Q: The target is the bacterial ribosomal silencing factor RsfS, with this sequence: MAFRRGICLGETPQEAARLAGTLALSKKAQDVVVLDLRKLSPLVDFFVIATGGSDIQVRAIADAIVDGLGERGVTAWHVEGYRYGRWVLLDYVDFVVHIFRSDARGFYALERLWGDAAREEIV

The starting binder is: NNEDKLFFGLPMGLLILLILARKKEVSREEFEKVQKEMSEGIKQLPEEDAEQLREFQERVREEFEKNQ

Modelled complex:
């Protein structure tokens, strides 16, 4: 019989997105934010956006998120860009994690595109 | 126009197309049109970015074909 906290089975997409942000910080990610898209998009509820300083660090951040959420039974639907380590996308259906090197984050400018979204910094 | 917005939002456009393909909310005709537009935008990127986005395009197509 498994001993589990009740909240881990019923984690909301928002709680999982915040946990992804905390996991990114465990690998020293920079500028970790959660964008709440629920009032702006019918397609996805949250973006988690984080920055790594190198391709190695970007991949380490992605690994930490995948492993940590996996321990909670939250599994990515798609992973894109991992081998490049420049922009890694972890698609969890209700939320999407974006891990960028700093130059890619500014170039693709997701935060400017969604500038009306409520923003939470994860510290 | 909308095409200009697509160029500035290529990763977002591919993500949106992936979501629509997953939900079976895009026809083959619409899918092929958007993929063609994405391919034209990708040609204008540095090769490292272009290669990554072409791989993402392949994953989006795989999702679309799976849900036919």
């Amino acid at each position: 019989m498994a001993f589990r906290r009740g909240i881990c089975l019923g984690e909301t997409p928002q709680e999982a997105a915040r946990l992804a942000g905390t996991l990114a910080l465990s690998k020293k990610a920079q500028d970790v934010v959660v964008l709440d898209l629920r009032k702006l998009s019918p397609l996805v509820d949250f973006f988690v956006i984080a920055t790594g300083g190198s391709d190695i660090q970007v991949r380490a951040i992605a690994d930490a998120i995948v492993d940590g959420l996996g321990e909670r039974g939250v599994t990515a639907w798609h992973v894109e860009g991992y081998r490049y380590g420049r922009w890694v996308l972890l698609d969890y259906v209700d939320f999407v994690v974006h891990i960028f090197r700093s130059d890619a984050r500014g170039f693709y400018a997701l935060e400017r595109l969604w500038g009306d979204a409520a923003r939470e910094e994860i510290v | 126009n909308n095409e200009d917005k697509l160029f500035f939002g290529l990763p977002m456009g591919l993500l949106i197309l992936l979501i629509l393909a997953r939900k079976k909310e895009v026809s083959r005709e619409e899918f092929e049109k958007v993929q063609k537009e994405m391919s034209e935008g990708i040609k204008q990127l540095p090769e490292e970015d272009a290669e990554q986005l072409r791989e993402f395009q392949e994953r989006v197509r795989e999702e679309f074909e799976k849900n036919q």

A: All structures and effects here are predicted, and none comes from a binding measurement.

Q: With glutamate in place of both Lys23 and Asp49, does the binder attach better than the starting design, our reference?

A: No, it is predicted to attach less well. Lys23 only grazes the target's Pro42, but Asp49 forms a salt bridge with the target's Arg86. Glutamate keeps that charge on a longer arm, which may fit poorly. The variant has no reliable pose, so neither change can be singled out.

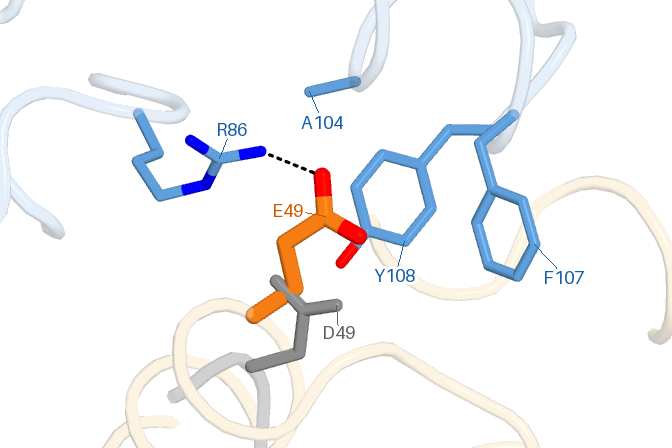
Glutamate in place of Asp49 near the target's Arg86 and Phe107, with the old side chain gray, the new one orange and target residues blue. These views use one predicted model apiece and draw its polar contacts as dashes; only those that persist from model to model count as bonds in the text.

Q: Which way does affinity shift with glycine in place of Glu48, methionine in place of Gln52 and glutamine in place of Glu55?

A: Downward, by prediction. In the reference, Glu48 and Glu55 pair with the target's Arg101 and Arg83, while Gln52 hydrogen-bonds to the backbone of its Trp87. The changes remove both charges and that polar amide, which may explain why no dependable pose emerges.

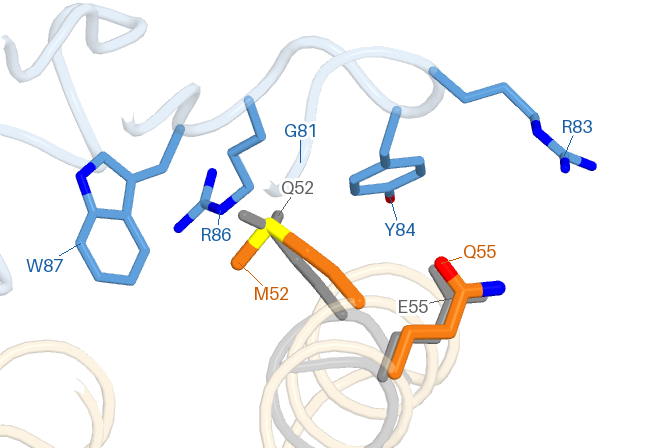
Methionine in place of Gln52 and glutamine in place of Glu55, near the target's Arg83, Tyr84 and Trp87.

Q: Does recognition improve with lysine in place of Leu18 and leucine in place of both Glu55 and Glu63?

A: No, predicted recognition worsens, and the binder's placement is uncertain. Leu18 rests against the target's His78, and Glu63 hardly reaches the target. Glu55 bonds to the target's Arg83 and Tyr84, which leucine cannot do, making that change a plausible culprit.

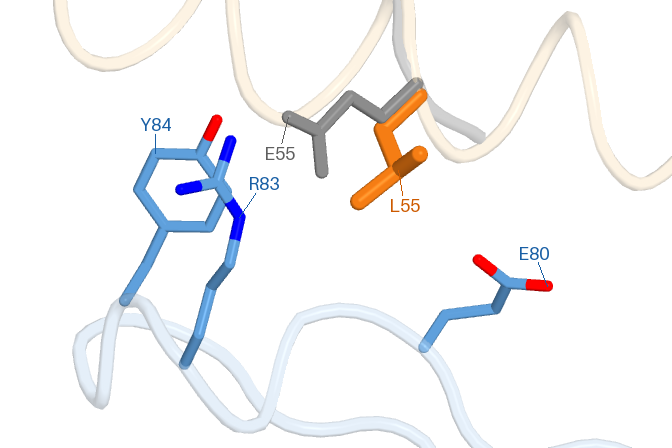
Leucine in place of Glu55 near the target's Arg83 and Tyr84, with the variant laid onto the reference pose.

Q: Is a design with asparagine in place of Glu48, lysine in place of Glu51 and proline in place of Glu63 worth keeping?

A: No, modelled binding declines, with no trustworthy pose. Glu48 and Glu51 pair with the target's Arg101 and Arg83. Asparagine removes one charge, lysine reverses the other, and proline tends to disrupt helices, so any of these could contribute.

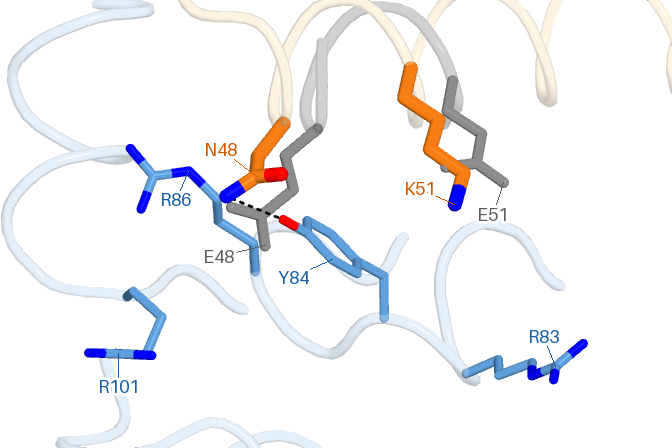
Asparagine in place of Glu48 and lysine in place of Glu51, near the target's Arg83 and Arg101.

Q: Would I regret ordering tryptophan in place of Ile19, valine in place of Lys23 and isoleucine in place of Lys66?

A: Probably; binding is expected to get worse. Ile19 sits against the target's Leu43, while both lysines make only glancing contact. Tryptophan may be too bulky there, though the variant gives no firm pose to check.

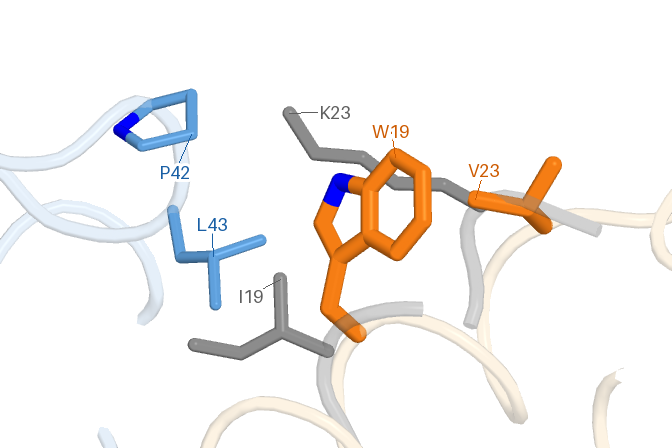
Tryptophan in place of Ile19 and valine in place of Lys23, near the target's Pro42 and Leu43.

Q: Stronger or weaker, with isoleucine in place of Leu18, valine in place of Leu53 and aspartate in place of Phe56?

A: Weaker, in the prediction, and without a settled pose. Leu18 touches the target's His78, Leu53 its Trp87, and Phe56 its Glu80, Trp87 and Leu89. Aspartate would put a negative charge beside an acid and nonpolar side chains, probably a poor substitute for the ring.

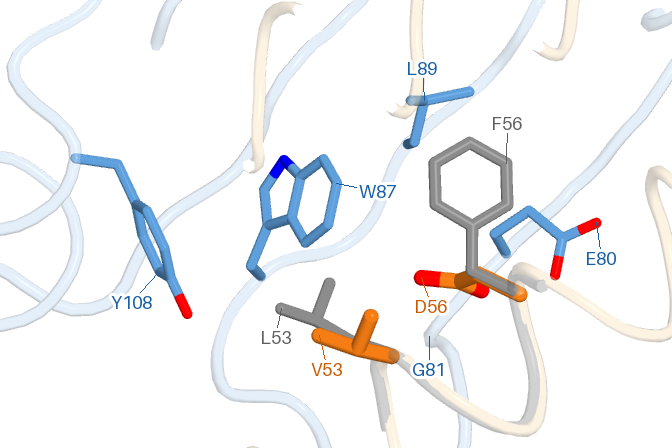
Aspartate in place of Phe56 and valine in place of Leu53, laid onto the reference pose near the target's Glu80, Trp87 and Leu89.

Q: Does the binder attach better with methionine in place of Leu45 and isoleucine in place of Gln52?

A: No, it is computed to attach less well, and no clear pose forms. Leu45, in a loop, contacts the target's Phe107. Like methionine earlier, isoleucine at 52 has no side-chain group to hydrogen-bond with the backbone of the target's Trp87, which suggests that the amide matters.

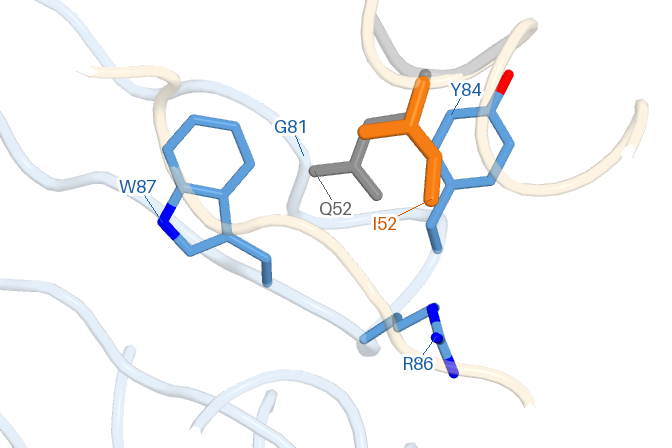
Isoleucine in place of Gln52, laid onto the reference pose near the target's Tyr84 and Trp87.

Q: Which way does affinity move with methionine in place of Pro11 and asparagine in place of Leu18?

A: Sharply upward, by prediction, and this design becomes the reference. Pro11 contacts the target's Trp87 and Tyr108; methionine keeps the Trp87 contact, while Asn18 only skims the target's His78 and Asp91. The binder's Asp4 gains a salt bridge to the target's Arg86 and contact with Phe107, and the binder's Phe7 meets Tyr108, although Met12 leaves the target's Trp114. Removing proline may let the first helix sit better, but the two changes are not separated.

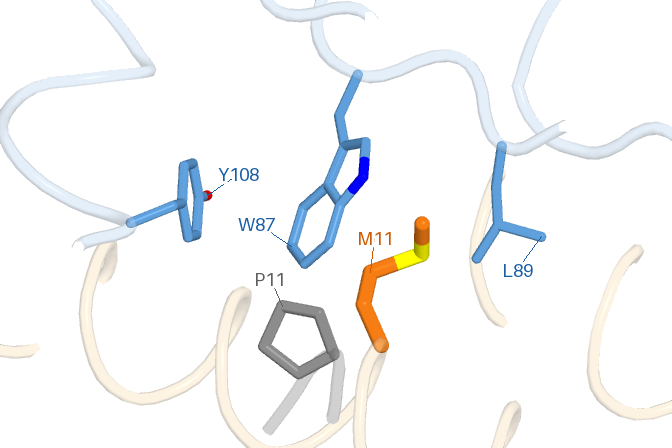
Methionine in place of Pro11, near the target's Trp87, Leu89 and Tyr108.

Q: Does recognition improve with asparagine in place of Asp4 and glutamine in place of Arg22?

A: No, predicted recognition worsens greatly. Asp4's bridge to the target's Arg86 disappears, as do Arg22's contacts with the target's Trp77 and Val93. The binder shifts, leaving both new residues almost out of reach, and its Phe8 and Met12 lose nonpolar contacts. The charged residues may help hold this helix in position.

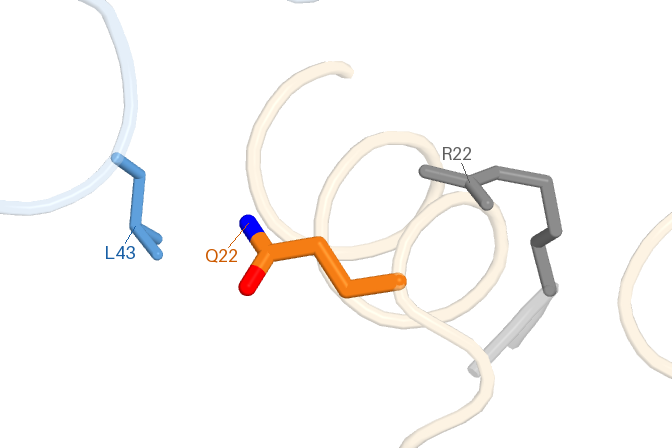
Glutamine in place of Arg22 near the target's Leu43, with the old binder laid onto the new pose.

Q: Is it worth keeping isoleucine in place of Leu15, valine in place of Ile16 and methionine in place of Glu51?

A: No, modelled binding falls steeply, and the pose becomes uncertain. Leu15 nestles against the target's Leu89 and Val96, where isoleucine's different branching may fit badly. Ile16 has little contact to lose, but methionine cannot replace Glu51's salt bridge with the target's Arg83.

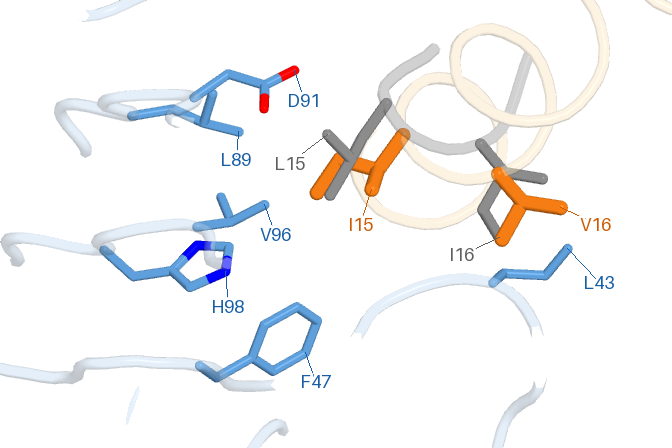
Isoleucine in place of Leu15 and valine in place of Ile16, near the target's Leu43, Leu89 and Val96.

Q: Would I regret ordering aspartate in place of Glu55 and leucine in place of Glu63?

A: Probably; expected binding is worse. The shorter aspartate still bonds to the target's Arg83 and Tyr84 but no longer lies against the tyrosine. Leu63 touches the target's Trp77, as glutamate does. Farther off, the binder's Asp4 loses the target's Phe107, and its Phe7 and Phe8 lose Tyr108. Charge alone may not be enough at 55.

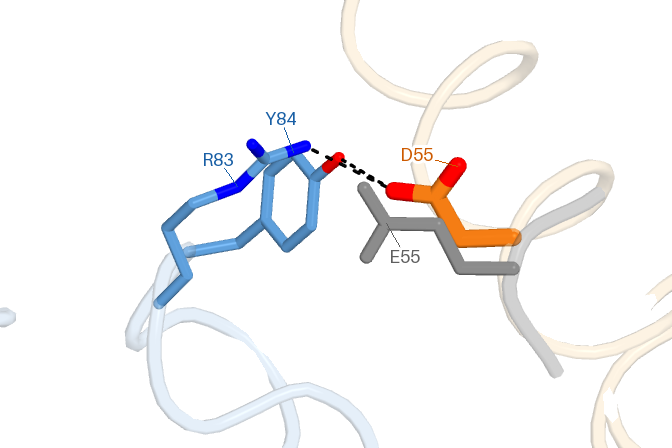
Aspartate in place of Glu55, beside the target's Arg83 and Tyr84.

Q: Stronger or weaker, with methionine in place of Glu48 and alanine in place of Glu55?

A: Much weaker, by prediction, with no reliable pose. Both glutamates lean on the target's Tyr84, and alanine also gives up Glu55's hydrogen bond to it and salt bridge to Arg83. Every design with an uncharged residue at 55 has lacked a firm pose, though each carries other changes.

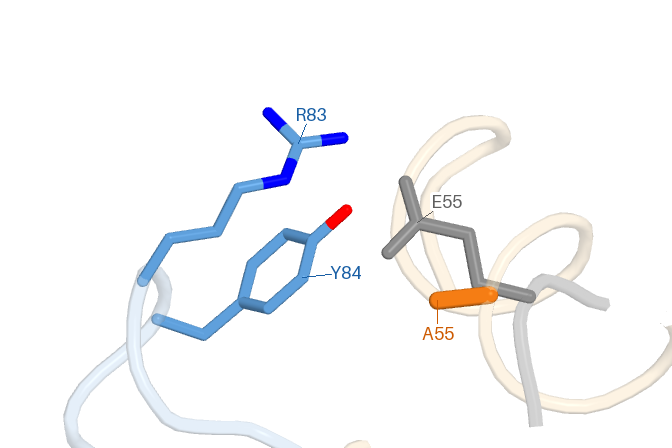
Alanine in place of Glu55, laid onto the reference pose near the target's Arg83 and Tyr84.

Q: Does the binder attach better with alanine in place of Phe8, lysine in place of Asn18 and leucine in place of Ile19?

A: Yes, it is predicted to attach far better, and becomes the reference. Where asparagine hardly touches, Lys18 hydrogen-bonds to the target's His78 and pairs with its Asp91. Leu19 keeps the target's Leu43 and adds Val44, while the binder's Leu20 and Lys23 also reach Leu43. Alanine gives up Phe8's broad contact with the target's Trp87, Tyr108, Leu110 and Leu113, and the binder's Arg22 and Glu63 stop resting on Trp77. Less bulk at 8 may let the helix settle differently, but the credit belongs to the set. Lysine at 18 also appeared in a poorer design, so its context seems to matter.

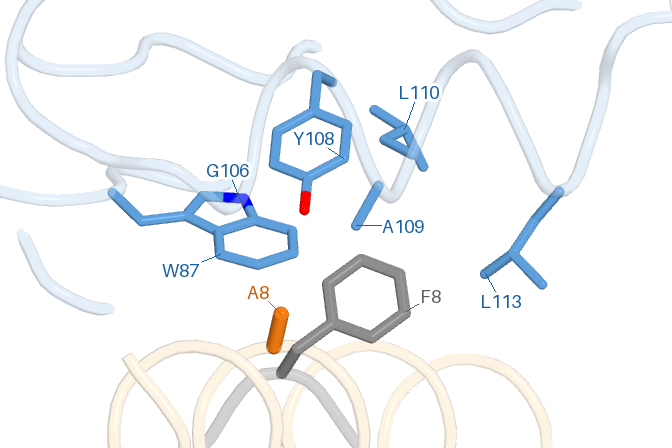
Alanine in place of Phe8, near the target's Trp87, Gly106, Tyr108 and Leu110.

Q: Which way does affinity shift with alanine in place of Asp4, tryptophan in place of Glu63 and glutamine in place of Lys66?

A: Steeply downward, in the prediction. Asp4's bridge to the target's Arg86 goes, along with Glu63's hydrogen bond and Lys66's contact to the target's Trp77. The new tryptophan lies against the target's Trp77 and His78, and some contacts appear elsewhere, but these apparently do not compensate.

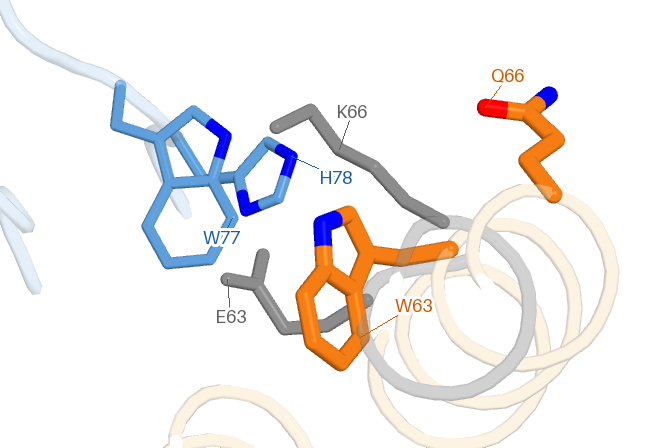
Tryptophan in place of Glu63 and glutamine in place of Lys66, near the target's Trp77 and His78.

Q: Does recognition improve with glutamate in place of Asp4 and methionine in place of Gln35?

A: No, predicted recognition is about the same, so the reference stays. Position 35 has no lasting contact either way. Glu4 only brushes the target's Arg86, so a negative charge nearby may suffice without a close salt bridge.

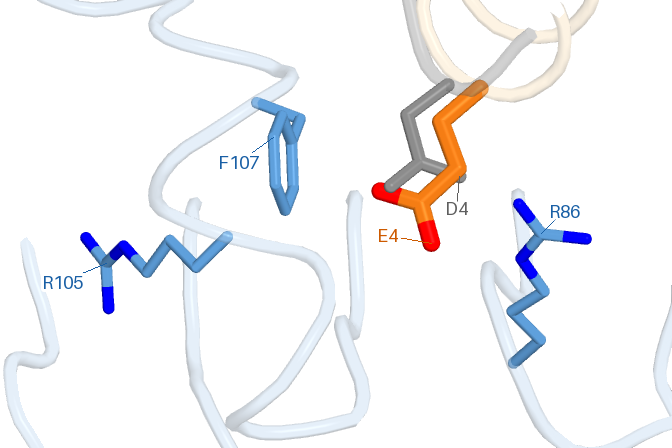
Glutamate in place of Asp4, near the target's Arg86, Arg105 and Phe107.

Q: Is it worth keeping serine in place of Asn1, methionine in place of Ile16 and lysine in place of Glu58?

A: Not especially; modelled binding barely changes, and the reference stands. None of the old residues holds a steady contact. Met16 reaches the target's Trp114 and Ser1 grazes its Phe107, while Lys58 stays clear, so added contact need not bring a predicted gain.

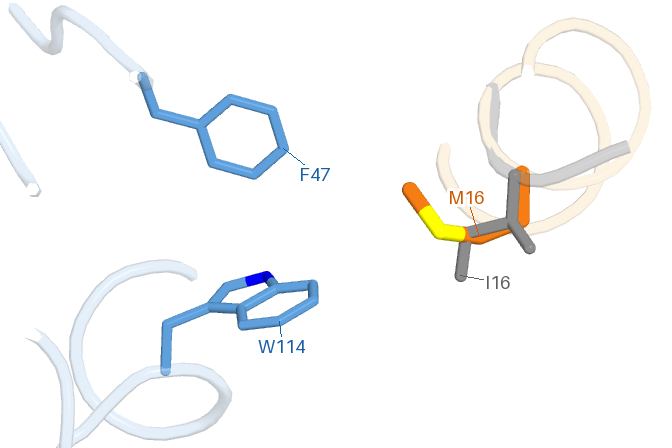
Methionine in place of Ile16, near the target's Phe47 and Trp114.

Q: Would I regret ordering threonine in place of Asn1 and proline in place of Arg22?

A: Probably; binding is expected to get much worse. Position 1 stays off the target. Proline loses Arg22's salt bridge with the target's Asp91 and its contact with Val93, and may distort the helix. The binder shifts, as it does with glutamine here, and its Met12, Leu19 and Arg59 lose contacts.

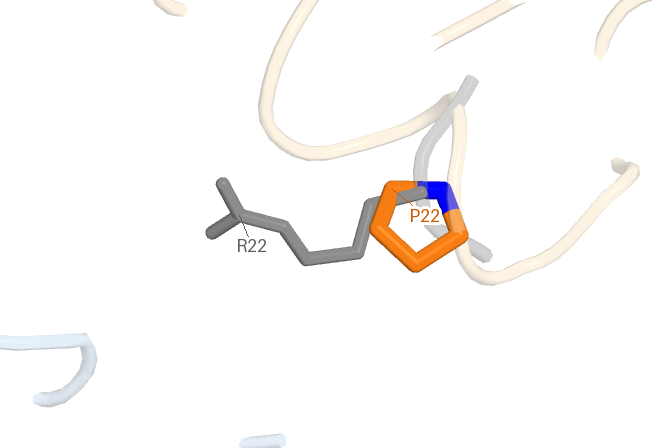
Proline in place of Arg22, with the old binder laid onto the new pose and no target residue close enough to draw.

Q: Which design is best overall?

A: The one with alanine in place of Phe8, methionine in place of Pro11, lysine in place of Leu18 and leucine in place of Ile19. It is predicted to bind far better than the start, with a confidently modelled interface.

Its sequence is: NNEDKLFAGLMMGLLILKLLARKKEVSREEFEKVQKEMSEGIKQLPEEDAEQLREFQERVREEFEKNQ

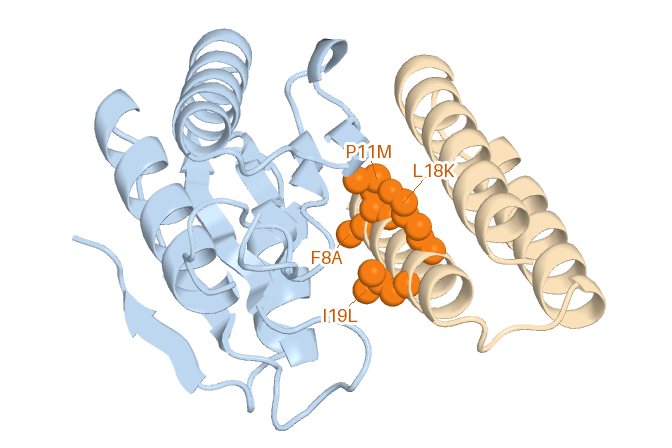
The whole final complex, with the target pale blue, the binder pale orange and side chains that differ from the start as orange spheres.

Q: What does this target want from a binder?

A: The predictions favor a nonpolar face on the binder's first helix: Phe7, Met11 and Met12 on the target's Trp87, Leu15 against its Phe47, Leu89 and Val96, and Leu19 and Leu20 on its Leu43, with room for a small residue at 8. Charges flank this face, with an acid at 4 near the target's Arg86, and Lys18 and Arg22 pairing with its Asp91.

On the third helix, they favor Asp49 facing the target's Arg86, and Glu51 and Glu55 facing its Arg83. The binder's Gln52 supplies an amide for the backbone of Trp87, and its Phe56 a ring against Leu89. Its Arg59 pairs with the target's Glu80, and Glu63 and Lys66 meet Trp77.

They disfavor removing those charges, making 52 nonpolar, putting an acid at 56, enlarging 19 to tryptophan and placing proline in the contact helices. Because the changes come in groups, each of these preferences remains an inference.